Designing an antibody Fv against a gamma-butyrobetaine hydroxylase-like domain

The target was a Burkholderiaceae protein containing a gamma-butyrobetaine hydroxylase-like N-terminal domain. Its binding site consisted mainly of strands and loops, near the N-terminus and in the second half of the chain.

Target sequence: MNVPERIDLDSRAHTLTLHWPGARLQCISHAALRGACPCAGCRRIRLAAGLVQAPEDVAVVDIHSMAYGVQLIFSDGHAQGIYPWPFLEALGTVAA

Starting Fv: VH: QVQLQQSGADLVRPGASVKLSCTASGFDRFYNLIHWVKQRPEQGLEWIGRIDTNTGETKYAPKFQDKATLTADTSSNTAYLQLSSLTSEDTAVYYCGRGRLLSSWGQGTTLTVSS VL: DIVMTQSQKLMSTSVGDRVSITCKASQIVSGWLAWYQQKPGQSPKPLIYLVSNRYTGVPDRFTGSGSGTDFTLTINNVQSDDLADYFCLQTRGSPNTFGAGTKLELK

In silico complex, binder last:
């Protein structure tokens, strides 16, 4: 399992940048992270509606680290998502 | 869960400087916003400032601009609060807090400035 | 500076009561409002973020409400474990500023 060496939160650009081993950078927009939230509630929404709509100006406002991933807290109050490192790596780069 | 461990209580004389520390757990890959807060019973909680530990960018409350210096060492996940020219007004408990929401707090460091 | 005013410094209550603690900002804080609980000798415990969202582990008898400049922390069915100081924080503007706190005590 690859684990990022560092994570940068850019609140102005609304991006999260993961610094993977081997100097590999991955940049994901906050909206893409919100839309991809893996929590049970968001999974249920995808099953019913096909997608999770991120609020227009949603931002990541806090990150709680764990050994296996991160919990992301969003400006819309959504915090139920735990994002494992493999899940994040598999998202690829998603431009803002 | 992020756990913030602060340095132990300190007793210092007026005019000295002190450097307080706040360390996040070693598995934390995101240790970017650390705030410092002063608490005295009569003054309540006062925000001192914050540091982005990744970029080194700082912001200070105006009251503390000439009193406090915030630094960080990302290799050790440690943020520091240096207080200079200590007076009895600096006697307080000092907390570090993490994230824009101050969602995690350290246990506090008691600083006593006494002649 | 955005001034956060908690007009009641001390509130007396009984177990089972409903208590409302208010916090007023001198400027609009656009939802960047949080509530904390603090007991003697302890660090502040986060209760509510972004006006109305409970942190994990916070009992549902704690609710946050309000908008703009006027915010309320409501404790339903007060328990003896809820006796503490409560204070609000705004993180919209620099410097970040706290309310002076409201002490909740048992009659």
């Amino acid at each position: 399992m690859n684990v990022p060496e560092r994570i940068d939160l850019d609140s102005r650009a609304h991006t999260l940048t993961l610094h993977w081993p081997g100097a590999r950078l991955q940049c994901i927009s906050h909206a893409a992270l919100r839309g991809a939230c893996p929590c049970a509630g968001c999974r249920r929404i995808r099953l019913a509606a096909g997608l999770v709509q991120a609020p227009e100006d949603v931002a990541v406002v806090d990150i709680h680290s764990m050994a296996y991933g991160v919990q992301l807290i969003f400006s819309d109050g959504h915090a139920q998502g735990i994002y494992p490192w493999p899940f994040l790596e598999a998202l690829g780069t998603v431009a803002a | 869960q992020v756990q913030l461990q602060q340095s132990g209580a300190d007793l210092v004389r007026p005019g000295a400087s002190v450097k307080l520390s706040c360390t996040a757990s070693g598995f934390d890959r995101f240790y970017n916003l650390i705030h410092w807060v002063k608490q005295r019973p009569e003054q309540g909680l006062e925000w001192i400032g914050r540091i982005d530990t990744n970029t080194g960018e700082t912001k200070y409350a105006p009251k503390f601009q000439d009193k406090a210096t915030l630094t960080a060492d990302t290799s050790s996940n440690t943020a520091y609060l240096q207080l200079s020219s200590l007076t009895s007004e600096d006697t307080a408990v000092y907390y570090c807090g993490r994230g824009r929401l101050l969602s995690s707090w350290g246990q506090g460091t008691t600083l006593t400035v006494s002649s | 500076d955005i001034v956060m005013t908690q007009s009641q410094k001390l509130m007396s209550t009984s177990v089972g009561d409903r208590v409302s603690i208010t916090c007023k900002a001198s400027q609009i804080v656009s939802g960047w409002l949080a509530w904390y609980q603090q007991k003697p000798g302890q660090s502040p415990k986060p209760l509510i973020y972004l006006v109305s969202n409970r942190y994990t582990g916070v009992p549902d008898r704690f609710t946050g409400s309000g908008s703009g400049t006027d915010f309320t922390l409501t404790i339903n069915n007060v328990q003896s474990d809820d006796l503490a100081d409560y204070f609000c924080l705004q993180t919209r503007g620099s410097p970040n500023t706290f309310g002076a706190g409201t002490k909740l005590e048992l009659k």

HC and LC mark the antibody's heavy and light chains, each numbered sequentially, and target residues are labelled as such. All structures and binding effects here were computed, and experiments would be needed to confirm them. Each trial modified the current lead and was compared with it.

Trial 1, HC F30→V, gave a predicted loss. In CDR-H1, the phenylalanine had packed against target I7 and I63, whereas the smaller valine only grazed target I7 and L9. New hydrogen bonds formed to the target L9 backbone, but HC L101 and LC L50 lost their packing. The starting design remained the lead.

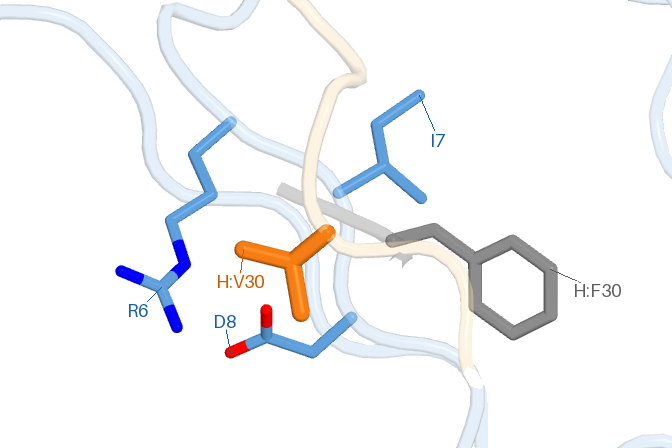
HC F30→V near target R6, I7 and D8, with the old binder laid onto the new pose; in close-ups, old side chains are gray, new ones orange and target residues blue. Throughout, dashed lines are the polar contacts of just the one model drawn; the description keeps to bonds found in a majority of the models.

In trial 2, HC F27→T + HC G99→I, the modelled interface deteriorated sharply. HC F27 had rested on target S65 and M66, and HC G99 had skimmed target D62. The variant could not be placed reliably, so either the missing ring or the added bulk in CDR-H3 might have been responsible.

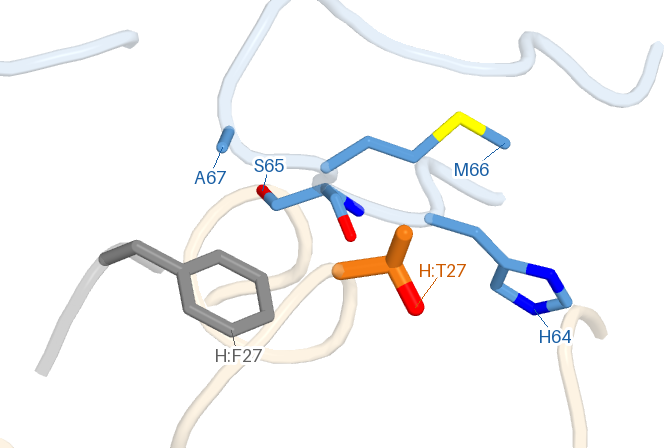
HC F27→T near target H64, S65, M66 and A67, with the variant laid onto the earlier pose.

Trial 3 combined HC F30→V + LC G31→N + LC T91→I and produced a better predicted binder. This time the valine packed on target I7 and I63. LC N31 lightly touched target S75, LC position 91 still made no steady contact, and HC L101 and S103 gained packing on target D62 and H64, respectively. Since the valine alone had been unfavorable, one or both LC substitutions apparently made the difference. This variant became the current lead.

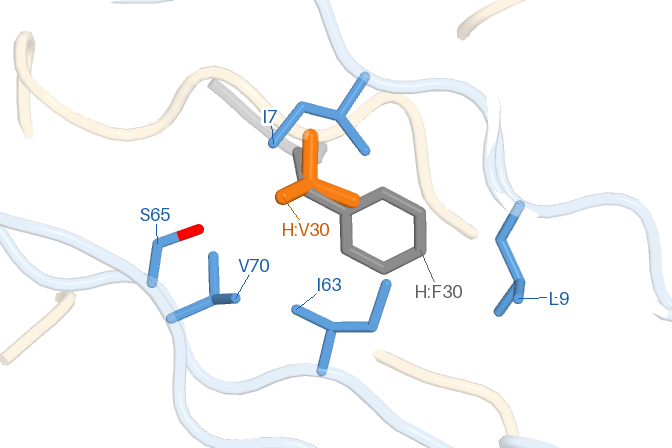
HC F30→V with target I7, L9, I63, S65 and V70.

With HC R29→S + HC V30→I in trial 4, predicted binding was greatly reduced. The arginine had packed on target V3 and hydrogen-bonded to the backbones of target P4 and I7; serine made no steady contact. The pose shifted, and although the isoleucine reached target R6, I7 and W85, the pair was not kept.

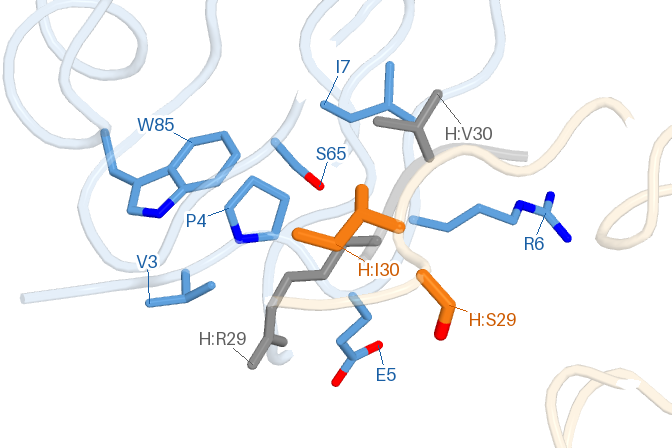
HC R29→S + HC V30→I with target V3, P4, R6, I7 and W85.

Trial 5 tested HC R29→Y, which was predicted to diminish binding. Tyrosine retained the packing on target V3 and the backbone bond to target I7, and it added target W85. The hydrogen bond to target P4 disappeared, however, suggesting that an aromatic ring could not replace arginine's long, flexible donor.

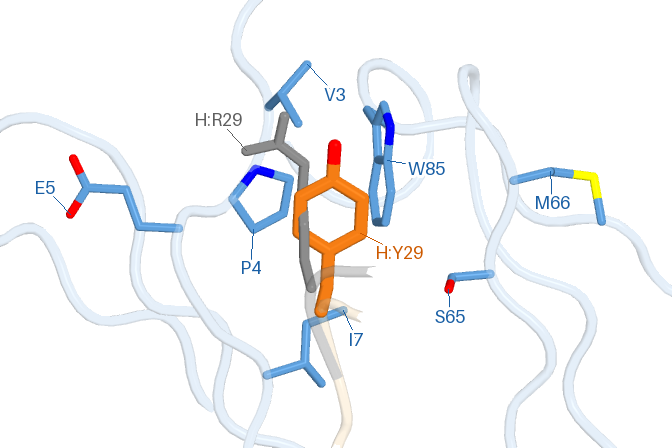
HC R29→Y with target V3, P4, I7 and W85.

HC F27→V, in trial 6, made a poorer predicted binder. The ring had covered target S65, M66 and A67, but valine scarcely reached target S65. The pose moved and HC R29 lost its bonds to target P4 and I7, so the large side chain probably helped seat CDR-H1.

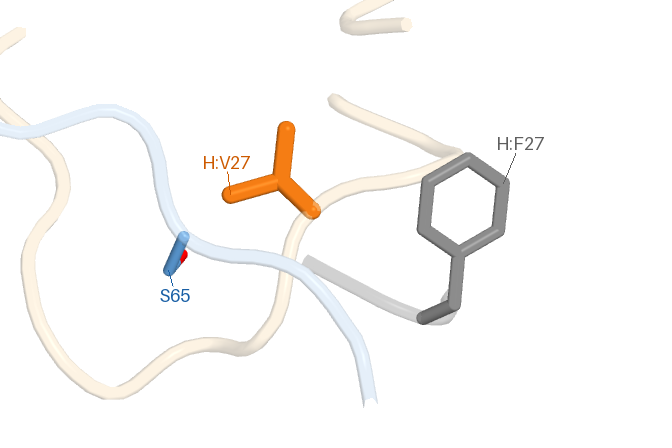
HC F27→V near target S65, with the old binder laid onto the new pose.

In trial 7, the framework substitution LC Y49→H brought a large predicted loss. Tyrosine had packed on target I73 and G77 and hydrogen-bonded to the target G77 backbone. The shorter, more polar histidine kept only target I73, seemingly unable to span both the strand and the adjoining loop.

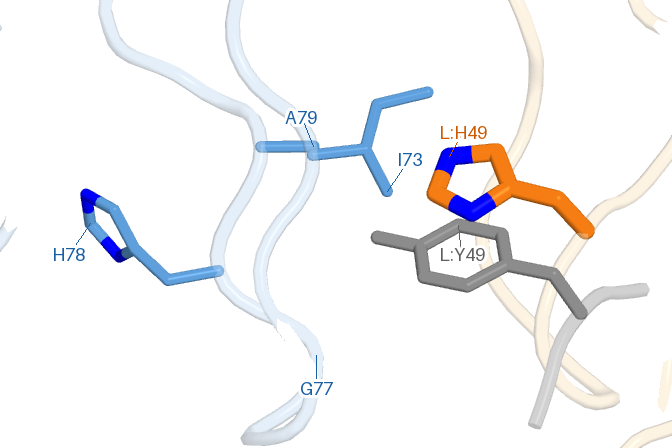
LC Y49→H with target I73, G77, H78 and A79.

The modelled interface deteriorated in trial 8, HC R100→E + HC S103→N. The glutamate formed a salt bridge with target R12, where arginine had only brushed target V61 and D62. The asparagine, however, lost serine's hydrogen bonds to target D62 and H64, and the pose shifted. A new charge pair was thus no guarantee of a better interface.

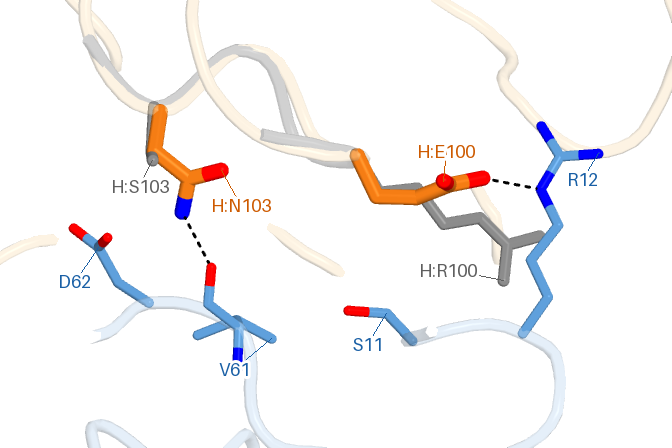
HC R100→E + HC S103→N near target S11, R12, V61 and D62, with the old binder laid onto the new pose.

Trial 9, HC R98→F, was predicted to diminish binding greatly. This CDR-H3 arginine had hydrogen-bonded to target S65 and the target I63 backbone. Phenylalanine, with no side-chain donor, barely met target I63, and HC F27 also lost its packing on target M66 and A67.

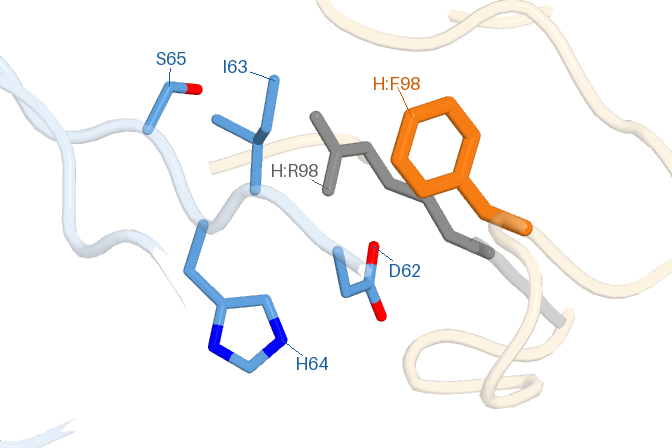
HC R98→F with target D62, I63, H64 and S65.

For HC L101→K in trial 10, the result was a large predicted loss. Leucine had packed on target V61, D62 and I73, and the lysine variant had no dependable pose. A charge was probably costly between the hydrophobic valine and isoleucine, despite the acidic neighbor.

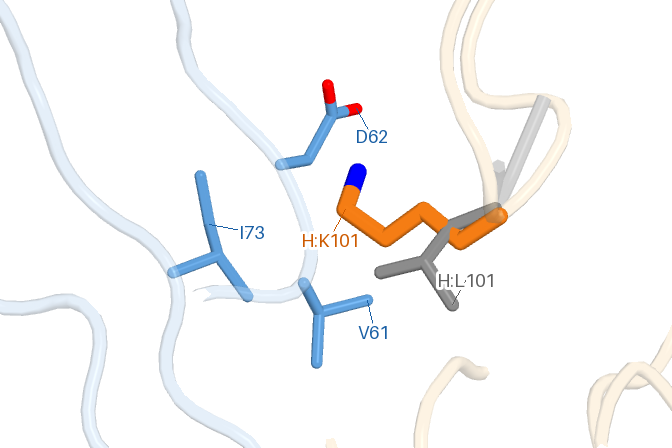
HC L101→K with target V61, D62 and I73.

Trial 11, HC Y31→S + HC R98→K, left predicted binding essentially unchanged and was not adopted. Serine kept tyrosine's backbone bond to target I7 and packed on target D8 instead of R6. Lysine lost both arginine hydrogen bonds and only grazed target D62. Those bonds were therefore dispensable in this pair, perhaps because the positive charge remained or the serine compensated.

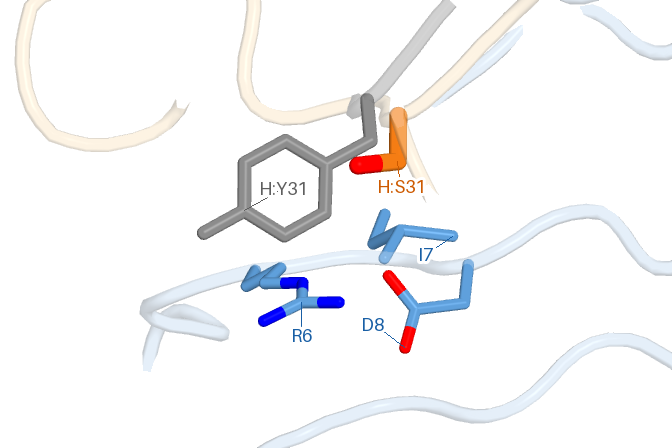
HC Y31→S with target R6, I7 and D8.

LC Y49→F gave a predicted loss in trial 12. The ring still packed on target I73 and now touched target A79, but without the hydroxyl it made no bond to target G77. The loss was smaller than with histidine, suggesting that both the hydrophobic ring and its hydroxyl contributed.

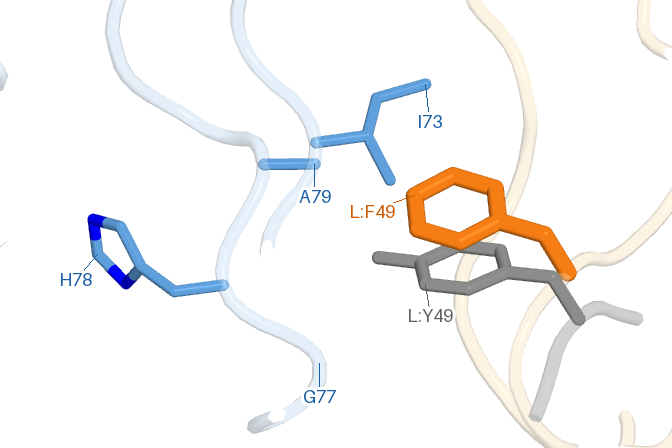
LC Y49→F with target I73, G77, H78 and A79.

After HC Y31→F + HC T53→P in trial 13, predicted binding was about the same, and the lead stood. Phenylalanine preserved the packing on target R6 but not the backbone bond to target I7. Neither residue at HC position 53, in CDR-H2, had a steady contact. A new hydrogen bond from HC N32 to target D62 may have offset the missing one.

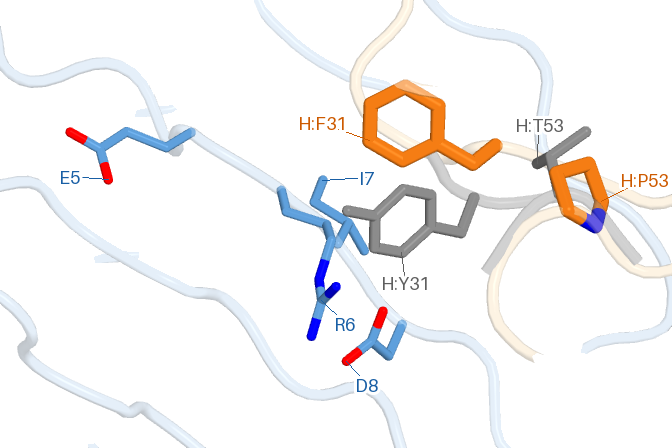
HC Y31→F + HC T53→P with target E5, R6, I7 and D8.

Trial 14, HC D28→S + HC R29→S + HC G99→S, yielded a poorer predicted binder. HC S99 gained a hydrogen bond to target D62. Meanwhile, HC position 28 lost its bond to target S65, and position 29 gave up target V3, P4 and I7 for a glancing contact with target E5. The losses in CDR-H1 probably outweighed the addition.

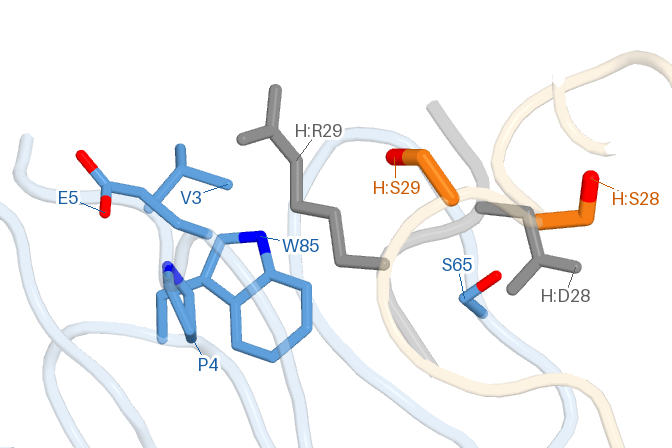
HC D28→S + HC R29→S with target V3, P4, E5, S65 and W85.

Predicted binding was reduced in trial 15, HC D28→G + HC L101→F + HC L102→V. Glycine abandoned target S65, and phenylalanine only skimmed target V61 and D62, missing the target I73 contact that leucine had made. HC position 102 had no steady contact before or after. The individual effects could not be separated.

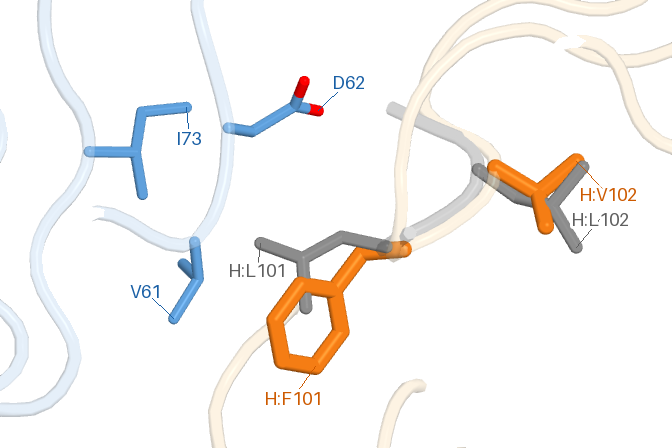
HC L101→F + HC L102→V with target V61, D62 and I73.

Trial 16, LC W32→Y, was predicted to boost binding greatly. Both CDR-L1 rings packed on target V61, so the local contact did not explain the gain. The pose shifted: HC V30 took over the backbone bond to target I7 from HC R29 and packed on target R6, while the HC D28 backbone bonded to target S65. The smaller ring may have let the Fv settle differently. This variant became the current lead.

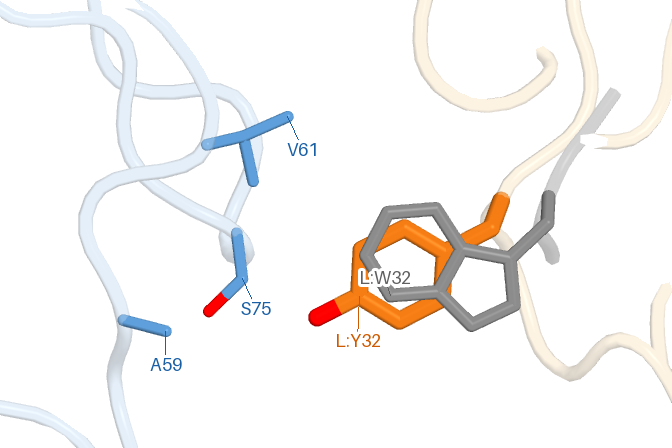
LC W32→Y with target A59, V61 and S75.

Trial 17 applied HC R98→F to this lead, and predicted binding was roughly unchanged. Arginine now bonded only to the target I63 backbone, and phenylalanine exchanged that bond for packing on target H64. A substitution that had been very costly in trial 9 was thus tolerated, probably because of the new pose. Arginine was retained.

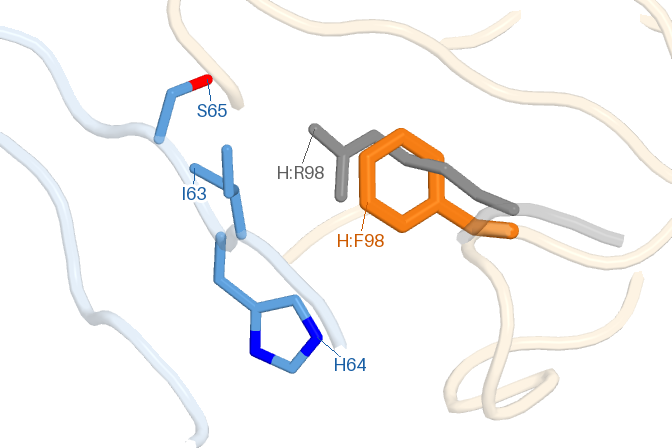
HC R98→F with target I63, H64 and S65.

With HC N32→L + HC T53→M in trial 18, the modelled interface improved. Neither position touched the target steadily, before or after. However, HC Y31 gained packing on target I7 and a backbone bond to target S65, and HC R98 packed on target H64. The hydrophobic replacements may have acted indirectly by shaping the loops, and both were kept.

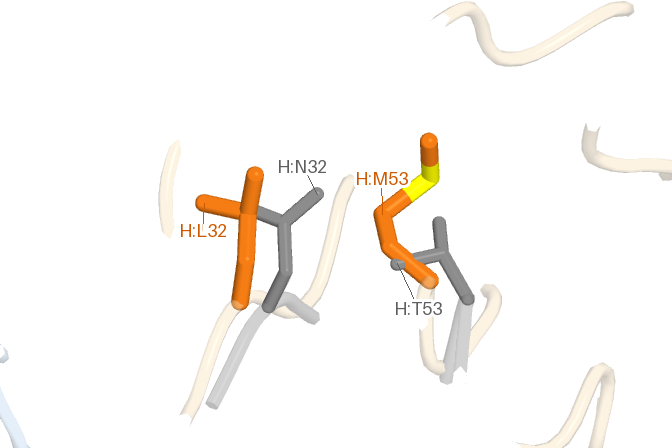
HC N32→L + HC T53→M, with no target residue close enough to be drawn.

That variant was the best overall, a far better predicted binder than the start, with a confidently modelled interface. It carried HC F30→V + HC N32→L + HC T53→M + LC G31→N + LC W32→Y + LC T91→I.

Final Fv: VH: QVQLQQSGADLVRPGASVKLSCTASGFDRVYLLIHWVKQRPEQGLEWIGRIDMNTGETKYAPKFQDKATLTADTSSNTAYLQLSSLTSEDTAVYYCGRGRLLSSWGQGTTLTVSS VL: DIVMTQSQKLMSTSVGDRVSITCKASQIVSNYLAWYQQKPGQSPKPLIYLVSNRYTGVPDRFTGSGSGTDFTLTINNVQSDDLADYFCLQIRGSPNTFGAGTKLELK

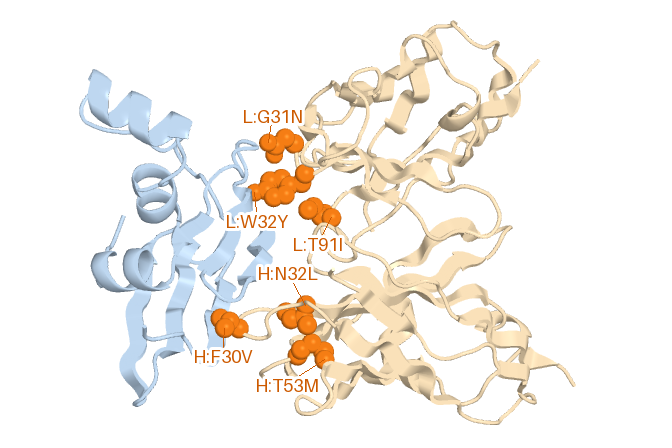
The final complex, with the target pale blue, the binder pale orange and side chains that differ from the start as orange spheres.

For this target, the predictions favor hydrophobic packing supported by hydrogen bonds, many involving backbone atoms. Around target V61 and I73, they favor leucine at HC 101 and tyrosine at LC 32 and LC 49, with LC N31, L50 and N53 reaching target S75 and G77. Along the N-terminal strand, the final model places HC V30 against target P4, R6, I7 and W85, and HC Y31 against target I7, L9 and I63, although that valine was favorable only alongside the LC substitutions. The polar residues HC D28 and S103 supply hydrogen bonds to target S65 and H64, respectively.

The predictions disfavor a lysine at HC 101 and either histidine or phenylalanine at LC 49. In the earlier pose, they also disfavored shrinking HC F27, replacing HC R29 and placing a ring at HC 98. Because that ring was tolerated once the pose moved, such preferences need rechecking whenever the binder settles differently.